# Reading the interface of a minibinder for cytochrome C

## The starting design and how it sat

The starting design was a 91-residue minibinder that laid two of its helices against cytochrome C from Campylobacterales. All structures and binding outcomes described here were predicted by a model, and experiments might tell a different story.

Target sequence, possibly a single domain of the protein: MKNIFKRLLITLFAVGSFSLLSASEMYIFQTANVKIDNNKAKLYIGTPVKVLKDVDDKNSLVEFSGMVFGNKLYINKDKSLLLASVEKSTFGKDGETKKVQAIIEKGYLASNPLEIWEEHEEFFYENCTQCHAAHAPTEHSMLEWDAILQTMNGFAQLDEEEAAYLARFVKATSNNGFYPKTKK

Starting binder sequence: SKLLVRLRSIREDIEAFLAKDVQGFEDRIKDILSLMNQAIATSEAGGSLDAINDLLFQIMSKSSDIIRETQSEQIRRAAGFIRLKSSKAVQ

Computed backbone of the complex, before any changes:
Amino acid sequence: MKNIFKRLLITLFAVGSFSLLSASEMYIFQTANVKIDNNKAKLYIGTPVKVLKDVDDKNSLVEFSGMVFGNKLYINKDKSLLLASVEKSTFGKDGETKKVQAIIEKGYLASNPLEIWEEHEEFFYENCTQCHAAHAPTEHSMLEWDAILQTMNGFAQLDEEEAAYLARFVKATSNNGFYPKTKK
Amino acid sequence: SKLLVRLRSIREDIEAFLAKDVQGFEDRIKDILSLMNQAIATSEAGGSLDAINDLLFQIMSKSSDIIRETQSEQIRRAAGFIRLKSSKAVQ
């Protein structure tokens, strides 16, 4: 009876360890057009995803979770960062957390978040002298960045696309964005 | 294939630019789009980085011409954005 119990414990540990080795976290390198539940969708730049498996030589199956608001998934209930959107459908009931899967070309996956944001970082330093002189993105929360950007956008006179481009960068790389050292 | 993904992202920005009120620059922006489609096709075929870089420099040059010629701040910013992203894609 003791030997059977030890074998069961060893088997349980081996199975648990094997499960932990089956997936890796990667990040969306550029906004990608995908399908989610056979609906056309976008998966937005920077979003952390779990790579479940390779589907073929060029494609991987990825998984992520977000909070539902109609046809959109967000990182949280405050809608701080958009993760995905679908066309002509919804993800479910507003306020629910939903886990979704997509097949994506491997070229859209990066293992190093720094690789994703190089262009955005240059735009930030060229177009927001007041912000980069006083603040690193990691020094503030996403909500604090919303307030800072509101003032900076007014001074820089950024248009809506430029403002969104910058906002995604500083919020994704903020202390509670996509890449927190201790909370994610 | 990170280059190919960057080229596709820039093409989407060119298409978004073309969808705006471009005040007579439509044909110039379509030329830029044609150059980007050639760069993407070259990358998909495993073509030379020098050929892709040459196409990116032509896109940058044509974007710079629009920036100088337009009186619209909206058009200047959109062309500037395409030029910037194309320059960062150069290998």
């Amino acid at each position: 009876m003791k030997n059977i119990f030890k074998r069961l414990l060893i088997t349980l540990f081996a199975v648990g360890s094997f499960s932990l080795l089956s997936a890796s976290e990667m990040y969306i390198f550029q906004t990608a057009n995908v399908k989610i539940d056979n609906n056309k969708a976008k998966l937005y730049i920077g979003t952390p995803v779990k790579v479940l498996k390779d589907v073929d030589d060029k494609n991987s199956l990825v998984e992520f979770s977000g909070m539902v608001f109609g046809n959109k998934l967000y990182i949280n209930k405050d809608k701080s960062l958009l993760l995905a959107s679908v066309e002509k459908s919804t993800f479910g009931k507003d306020g629910e957390t939903k886990k979704v899967q997509a097949i994506i070309e491997k070229g859209y996956l990066a293992s190093n978040p720094l690789e994703i944001w190089e262009e955005h970082e240059e735009f930030f330093y060229e177009n927001c002298t007041q912000c980069h002189a006083a603040h690193a993105p990691t020094e503030h929360s996403m909500l604090e960045w919303d307030a800072i950007l509101q003032t900076m956008n007014g001074f820089a006179q950024l248009d809506e696309e430029e403002a969104a481009y910058l906002a995604r960068f500083v919020k994704a790389t903020s202390n509670n964005g996509f890449y927190p050292k201790t909370k994610k | 294939s990170k280059l190919l993904v960057r080229l596709r992202s820039i093409r989407e920005d060119i298409e978004a630019f073309l969808a705006k009120d471009v005040q007579g620059f439509e044909d110039r922006i379509k030329d830029i789009l044609s150059l980007m489609n050639q760069a993407i096709a070259t990358s998909e075929a495993g073509g030379s980085l020098d050929a892709i870089n040459d196409l990116l420099f032509q896109i940058m040059s044509k974007s710079s011409d629009i920036i100088r010629e337009t009186q619209s701040e909206q058009i200047r910013r959109a062309a500037g954005f395409i030029r910037l992203k194309s320059s960062k894609a150069v290998q």

On binder helix 1, Lys2 rested against target Phe29, Ala110 and Glu115 and hydrogen-bonded to the backbone of Leu109. Binder Val5 nestled among target Phe29, Gln30, Gly107 and Tyr108, while binder Ser9 hydrogen-bonded to that same Gln30. The binder's Arg6, Arg8 and loop residue Lys20 formed salt bridges with target Glu119, Glu105 and Glu161, respectively.

On helix 4, binder Phe81 lay against target Tyr165, and binder Arg77 and Lys88 paired with target Glu162 and Glu122. The target thus offered an acidic surface interrupted by aromatic patches.

Each variant below was compared with its parent, the best design up to that point.

## K2W

The helix 1 mutation K2W was predicted to be harmful. Tryptophan kept the lysine's contacts with target Phe29, Ala110 and Glu115 and the hydrogen bond to the Leu109 backbone. It also added packing and a backbone hydrogen bond at target Gly107, so the contacts alone did not explain the result. Losing a positive charge near target Glu115 may have outweighed those additions. The parent kept Lys2.

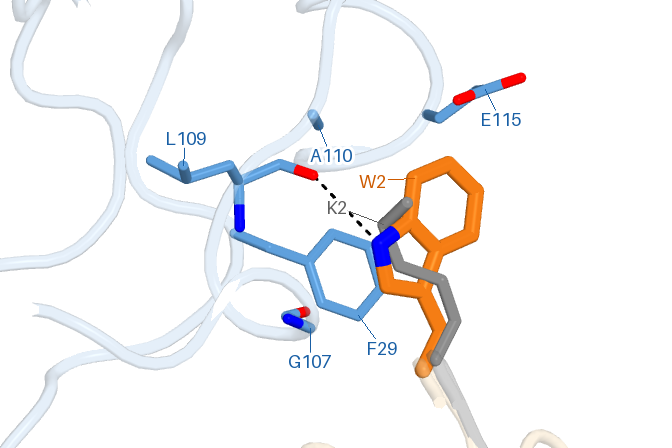
K2W beside target Phe29, Gly107, Leu109, Ala110 and Glu115, with the old side chain in gray, the new one in orange and target residues in blue. Dashes in these pictures mark polar contacts in a single prediction; the description keeps to bonds found in a majority of the models.

## K85R

With K85R in helix 4, the modelled interaction became much stronger. The lysine had only grazed target Glu119, whereas arginine formed a salt bridge with it. Next door, binder Leu84 came into contact with target Phe123. Both lysine and arginine are positive, so the gain probably came from geometry: arginine reaches farther, and its flat guanidinium group suits a carboxylate. This variant became the parent.

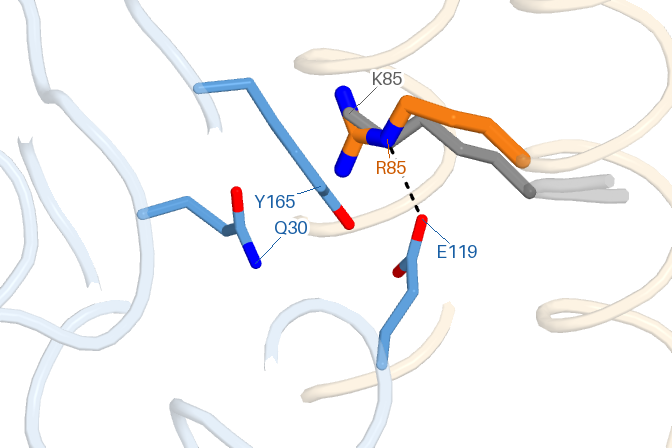
K85R with target Gln30, Glu119 and Tyr165.

## K2G

K2G was predicted to be strongly deleterious. In the parent, binder Lys2 lay against target Phe29 and Ala110 and hydrogen-bonded to the Leu109 backbone. Glycine retained only a glancing contact with Phe29. Removing the side chain probably cost helix 1 an anchor, and glycine's flexibility may also have loosened the helix. Binder Arg85 gained packing against target Glu119, but the mutation was dropped.

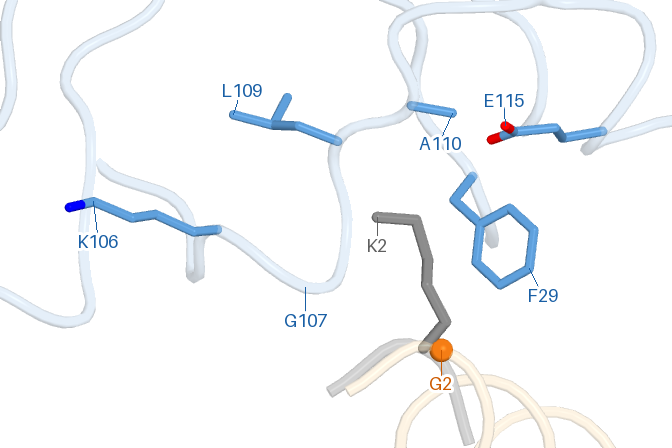
K2G with target Phe29, Lys106, Gly107, Leu109, Ala110 and Glu115.

## R77K

By the model, the helix 4 variant R77K was less likely to bind. Arginine had leaned on target Leu158 and Glu162 and formed a salt bridge with the latter. Lysine preserved the bridge, but traded that packing for contact with target Asp159 and a hydrogen bond to the Gln157 backbone. Charge alone appeared insufficient here, perhaps because arginine's broader tip fitted the surface better. Arg77 stayed.

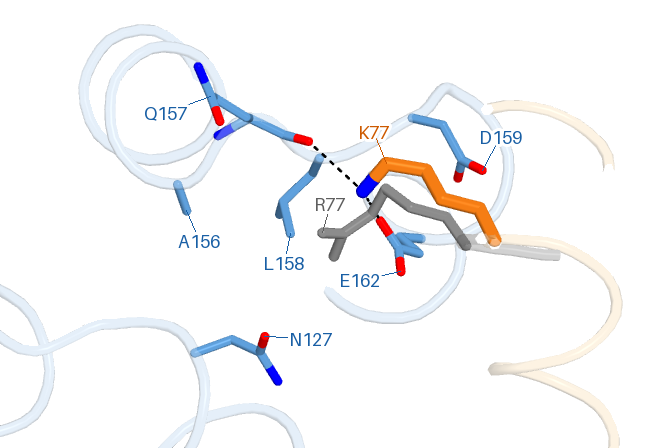
R77K among target Asn127, Gln157, Leu158, Asp159 and Glu162.

## V5L

The modelled interaction weakened sharply with V5L. Leucine touched the same target residues as valine: Phe29, Gln30, Gly107 and Tyr108. One helical turn away, however, binder Lys2 lost its hydrogen bond to target Leu109 and its contact with Ala110. Leucine's different shape may have nudged the start of helix 1 out of place, which would explain how a conservative mutation could cost so much. The parent was unchanged.

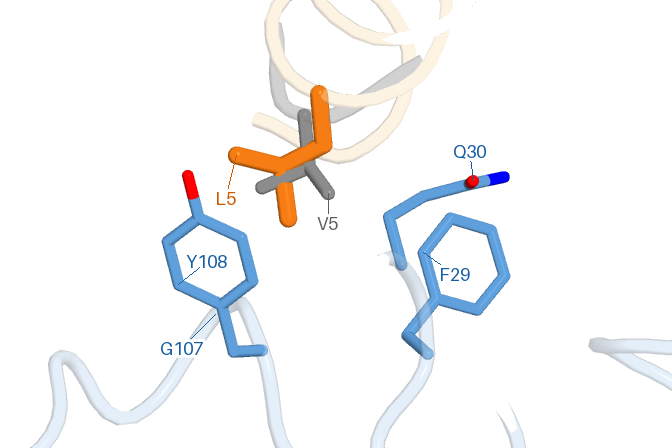
V5L with target Phe29, Gln30, Gly107 and Tyr108.

## D13N

D13N, farther along helix 1, was predicted to be beneficial. Aspartate had made no lasting contact with the target, while asparagine hydrogen-bonded to target Glu161. The two side chains are nearly the same size, but the amide is uncharged and can donate hydrogen bonds. The mutation therefore plausibly replaced repulsion between two acids with an attraction. It was carried forward alongside K85R.

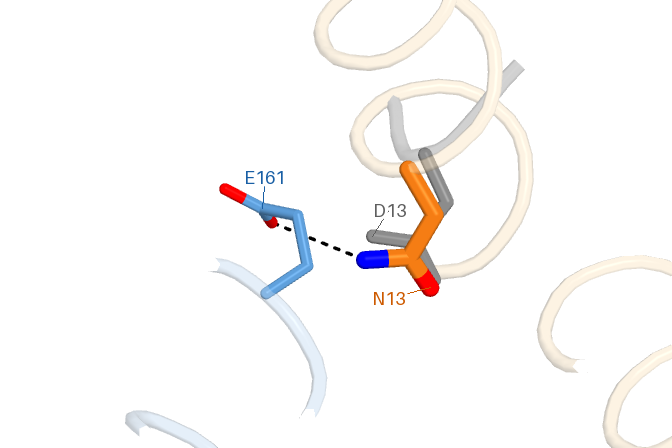
D13N and target Glu161.

## R6K/L84F

Together, R6K/L84F were predicted to be helpful. On helix 1, Lys6 maintained the arginine's salt bridge to target Glu119. On helix 4, Leu84 had contacted target Phe123, and the larger Phe84 spread across Glu119 and Glu122 as well. Binder Lys88 also gained packing against target Glu122.

A flat ring can cover both an aromatic neighbour and the nonpolar stems of glutamates, which offers one explanation. Neither mutation was tried alone, though, so the credit belonged to the pair. Both entered the parent.

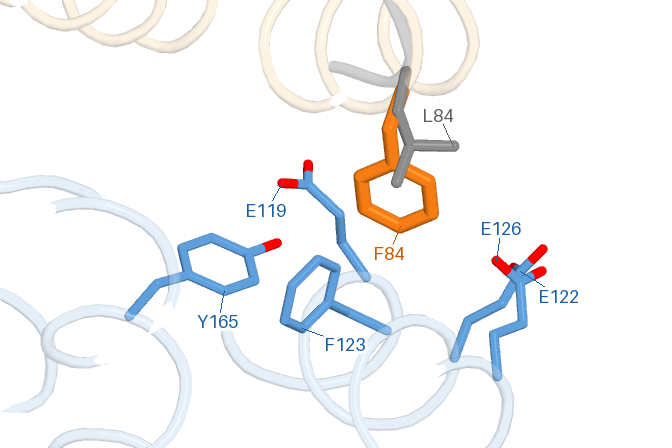
L84F with target Glu119, Glu122, Phe123, Glu126 and Tyr165.

## Q74Y

Q74Y in helix 4 was predicted to be neutral. Glutamine had merely brushed target Asp159, and tyrosine settled against it. Meanwhile, binder Lys20 lost its salt bridge to Asp159, and binder Ala16 and Phe81 lost contact with target Glu161. The local gain and the losses elsewhere may have cancelled. The parent retained Gln74.

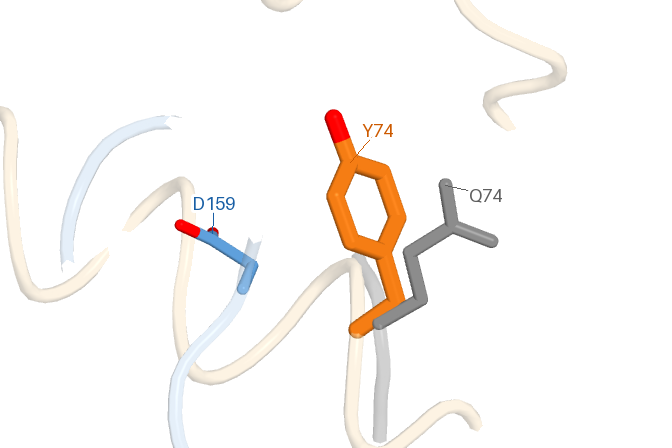
Q74Y next to target Asp159.

## V5I/R85Y

The double mutation V5I/R85Y made the design far less likely to bind, according to the model. Ile5 kept all of valine's target neighbours. Tyr85 still lay against target Tyr165, but could not reproduce arginine's salt bridge with Glu119. Elsewhere, binder Lys2 lost contact with target Ala110, and binder Ser9 parted from target Gln30. New contacts linked binder Glu12 to target Asn33 and binder Phe84 to target Tyr165.

Given the K85R result, the missing salt bridge was a reasonable suspect, but isoleucine could also have disturbed helix 1. Neither mutation was kept.

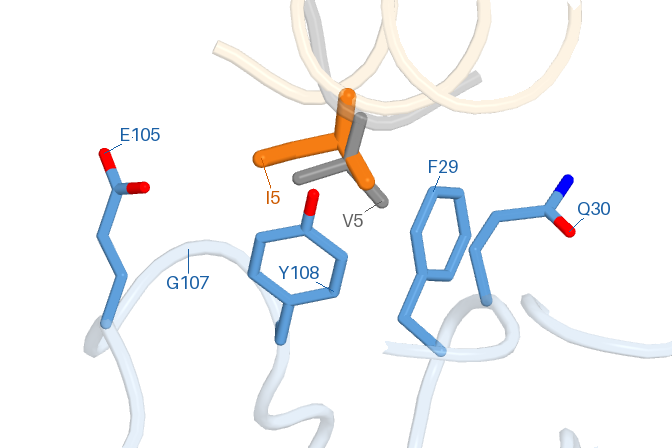
V5I with target Phe29, Gln30, Glu105, Gly107 and Tyr108.

## S9A/F81L

S9A/F81L was predicted to be deleterious. Ala9 still touched target Gln30 but lacked serine's hydroxyl and its hydrogen bond, although binder Arg85 now bonded to that glutamine. Leu81 kept the phenylalanine's contacts with target Phe123, Glu161 and Tyr165, while losing Glu162. Both mutations trimmed a side chain at the interface, and their effects could not be separated. The parent stayed as it was.

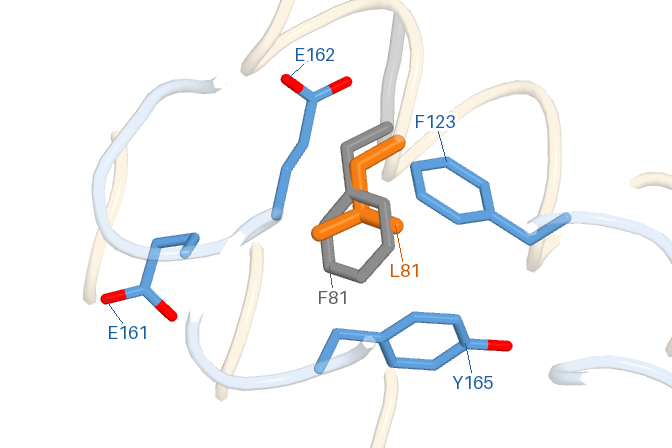
F81L among target Phe123, Glu161, Glu162 and Tyr165.

## V5H

V5H was predicted to be harmless, with no clear benefit. Histidine retained valine's packing against target Phe29, Gly107 and Tyr108, gave up Gln30 and hydrogen-bonded to Glu105. Binder Glu12 also gained a salt bridge with target Lys42. Because histidine is larger than valine, size alone could not explain the earlier leucine result. A flat ring may have fitted more easily, or the polar contacts may have offset a cost. Val5 remained in the parent.

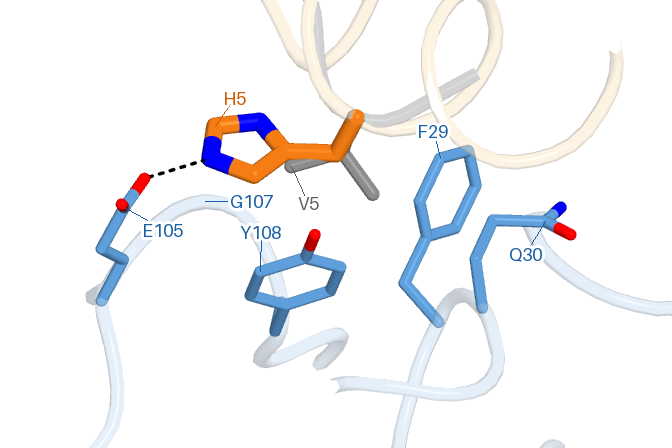
V5H beside target Phe29, Gln30, Glu105, Gly107 and Tyr108.

## A16I

The modelled interaction was essentially unchanged by A16I in helix 1. Alanine and isoleucine both rested on target Glu161, and binder Arg85 lost its contact with target Tyr165. The extra hydrophobic bulk found no new partner and probably had little to gain beside a charged residue. The mutation was not adopted.

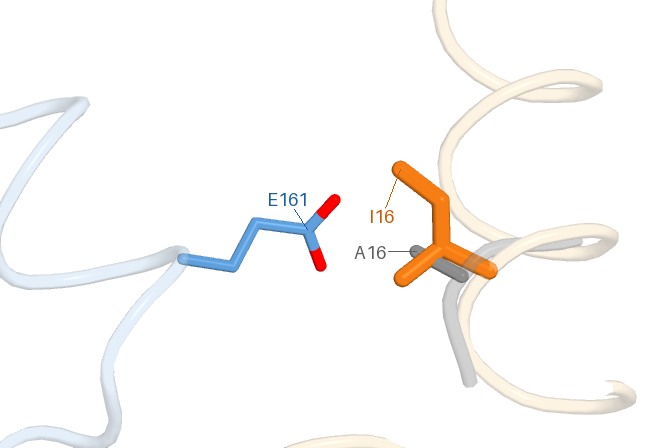
A16I and target Glu161.

## V90I

V90I was predicted to be neutral. The position lay in a loop near the binder's C-terminus, where neither valine nor isoleucine made a persistent contact with the target. A small change away from the interface would be expected to matter little. The parent kept Val90.

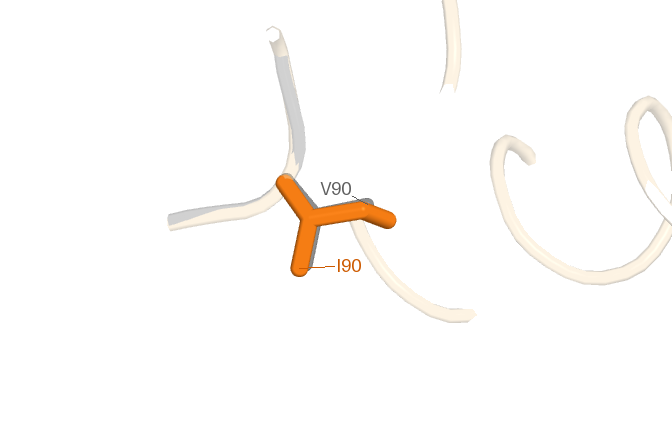
V90I, with no target residue near enough to be drawn.

## F84H

By the model, F84H left the design about as likely to bind as its parent. Phenylalanine had covered target Glu119, Glu122 and Phe123. Histidine kept Phe123 and added both packing and a hydrogen bond with target Tyr165. Nearby, binder Phe81 lost contact with target Phe123, and binder Arg85 exchanged its Tyr165 contact for a hydrogen bond to target Gln30. The site seemed to accept either ring through different contacts. Phe84 was retained.

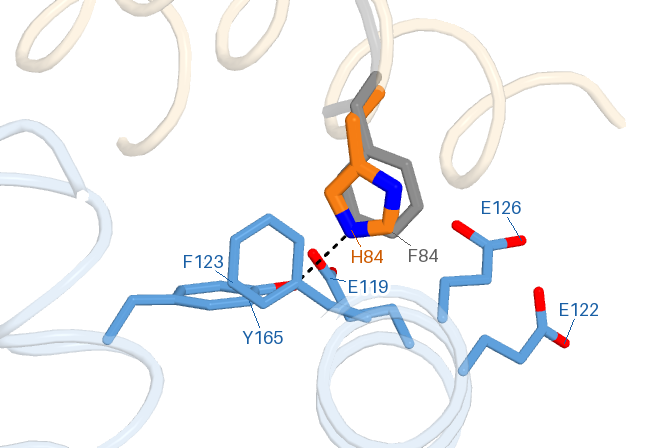
F84H with target Glu119, Glu122, Phe123, Glu126 and Tyr165.

## S9T

The predicted effect of S9T was neutral. Threonine stayed against target Gln30 without serine's hydrogen bond. The links from binder Lys6 to target Glu119 and from binder Asn13 to target Glu161 also disappeared, as did the packing of binder Lys88 against target Glu122. Binder Arg85 gained packing against Glu119. These contacts did not readily explain the unchanged outcome, though they suggested that the hydrogen bond at position 9 was dispensable. Ser9 stayed.

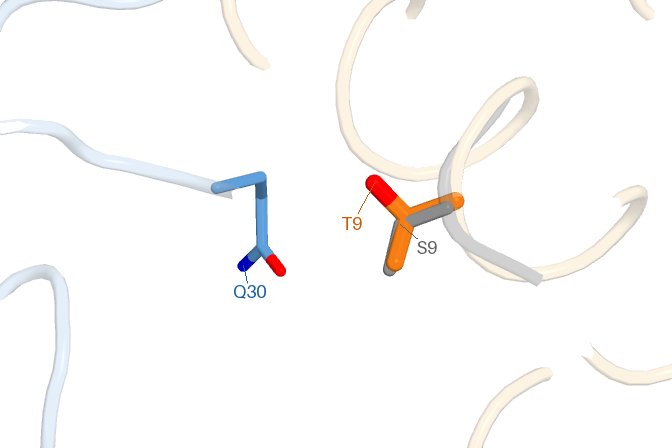
S9T beside target Gln30.

## The resulting design

The best design carried R6K/D13N/L84F/K85R. Its modelled interaction was far stronger than that of the starting design, and its interface was predicted with confidence.

Final binder sequence: SKLLVKLRSIRENIEAFLAKDVQGFEDRIKDILSLMNQAIATSEAGGSLDAINDLLFQIMSKSSDIIRETQSEQIRRAAGFIRFRSSKAVQ

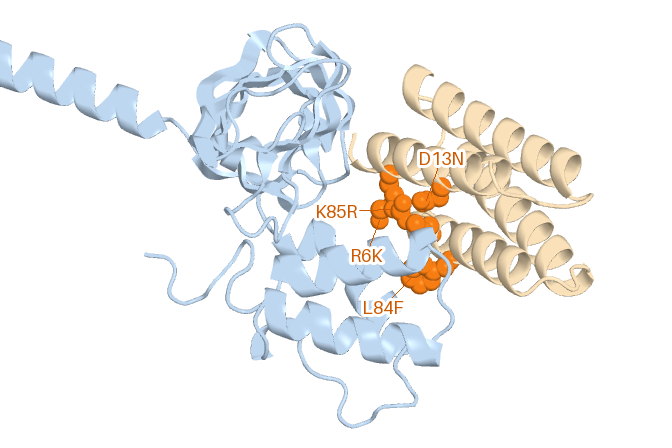
The whole final complex, with the target in pale blue, the binder in pale orange and the side chains that differ from the start as orange spheres.

## What this target wants from a binder

The predictions favored a positively charged two-helix face with nonpolar side chains over the target's aromatic patches. On helix 1, that meant lysine at binder position 2, reaching target Phe29, Leu109 and Glu115, and valine or histidine at position 5, against target Phe29 and Tyr108. At position 13, an uncharged hydrogen-bond donor suited target Glu161 better than an acid did.

On helix 4, the predictions preferred arginine to lysine at binder positions 77 and 85, opposite target Glu162 and Glu119. They also favored rings at positions 81 and 84 near target Phe123 and Tyr165, although that evidence came from double mutations that also changed positions 9 and 6, respectively.

The mutations to avoid, by the model, were glycine or tryptophan at binder position 2, leucine at 5, lysine at 77, and the pairs V5I/R85Y and S9A/F81L. Added bulk at positions 16, 74 and 90 brought no predicted gain.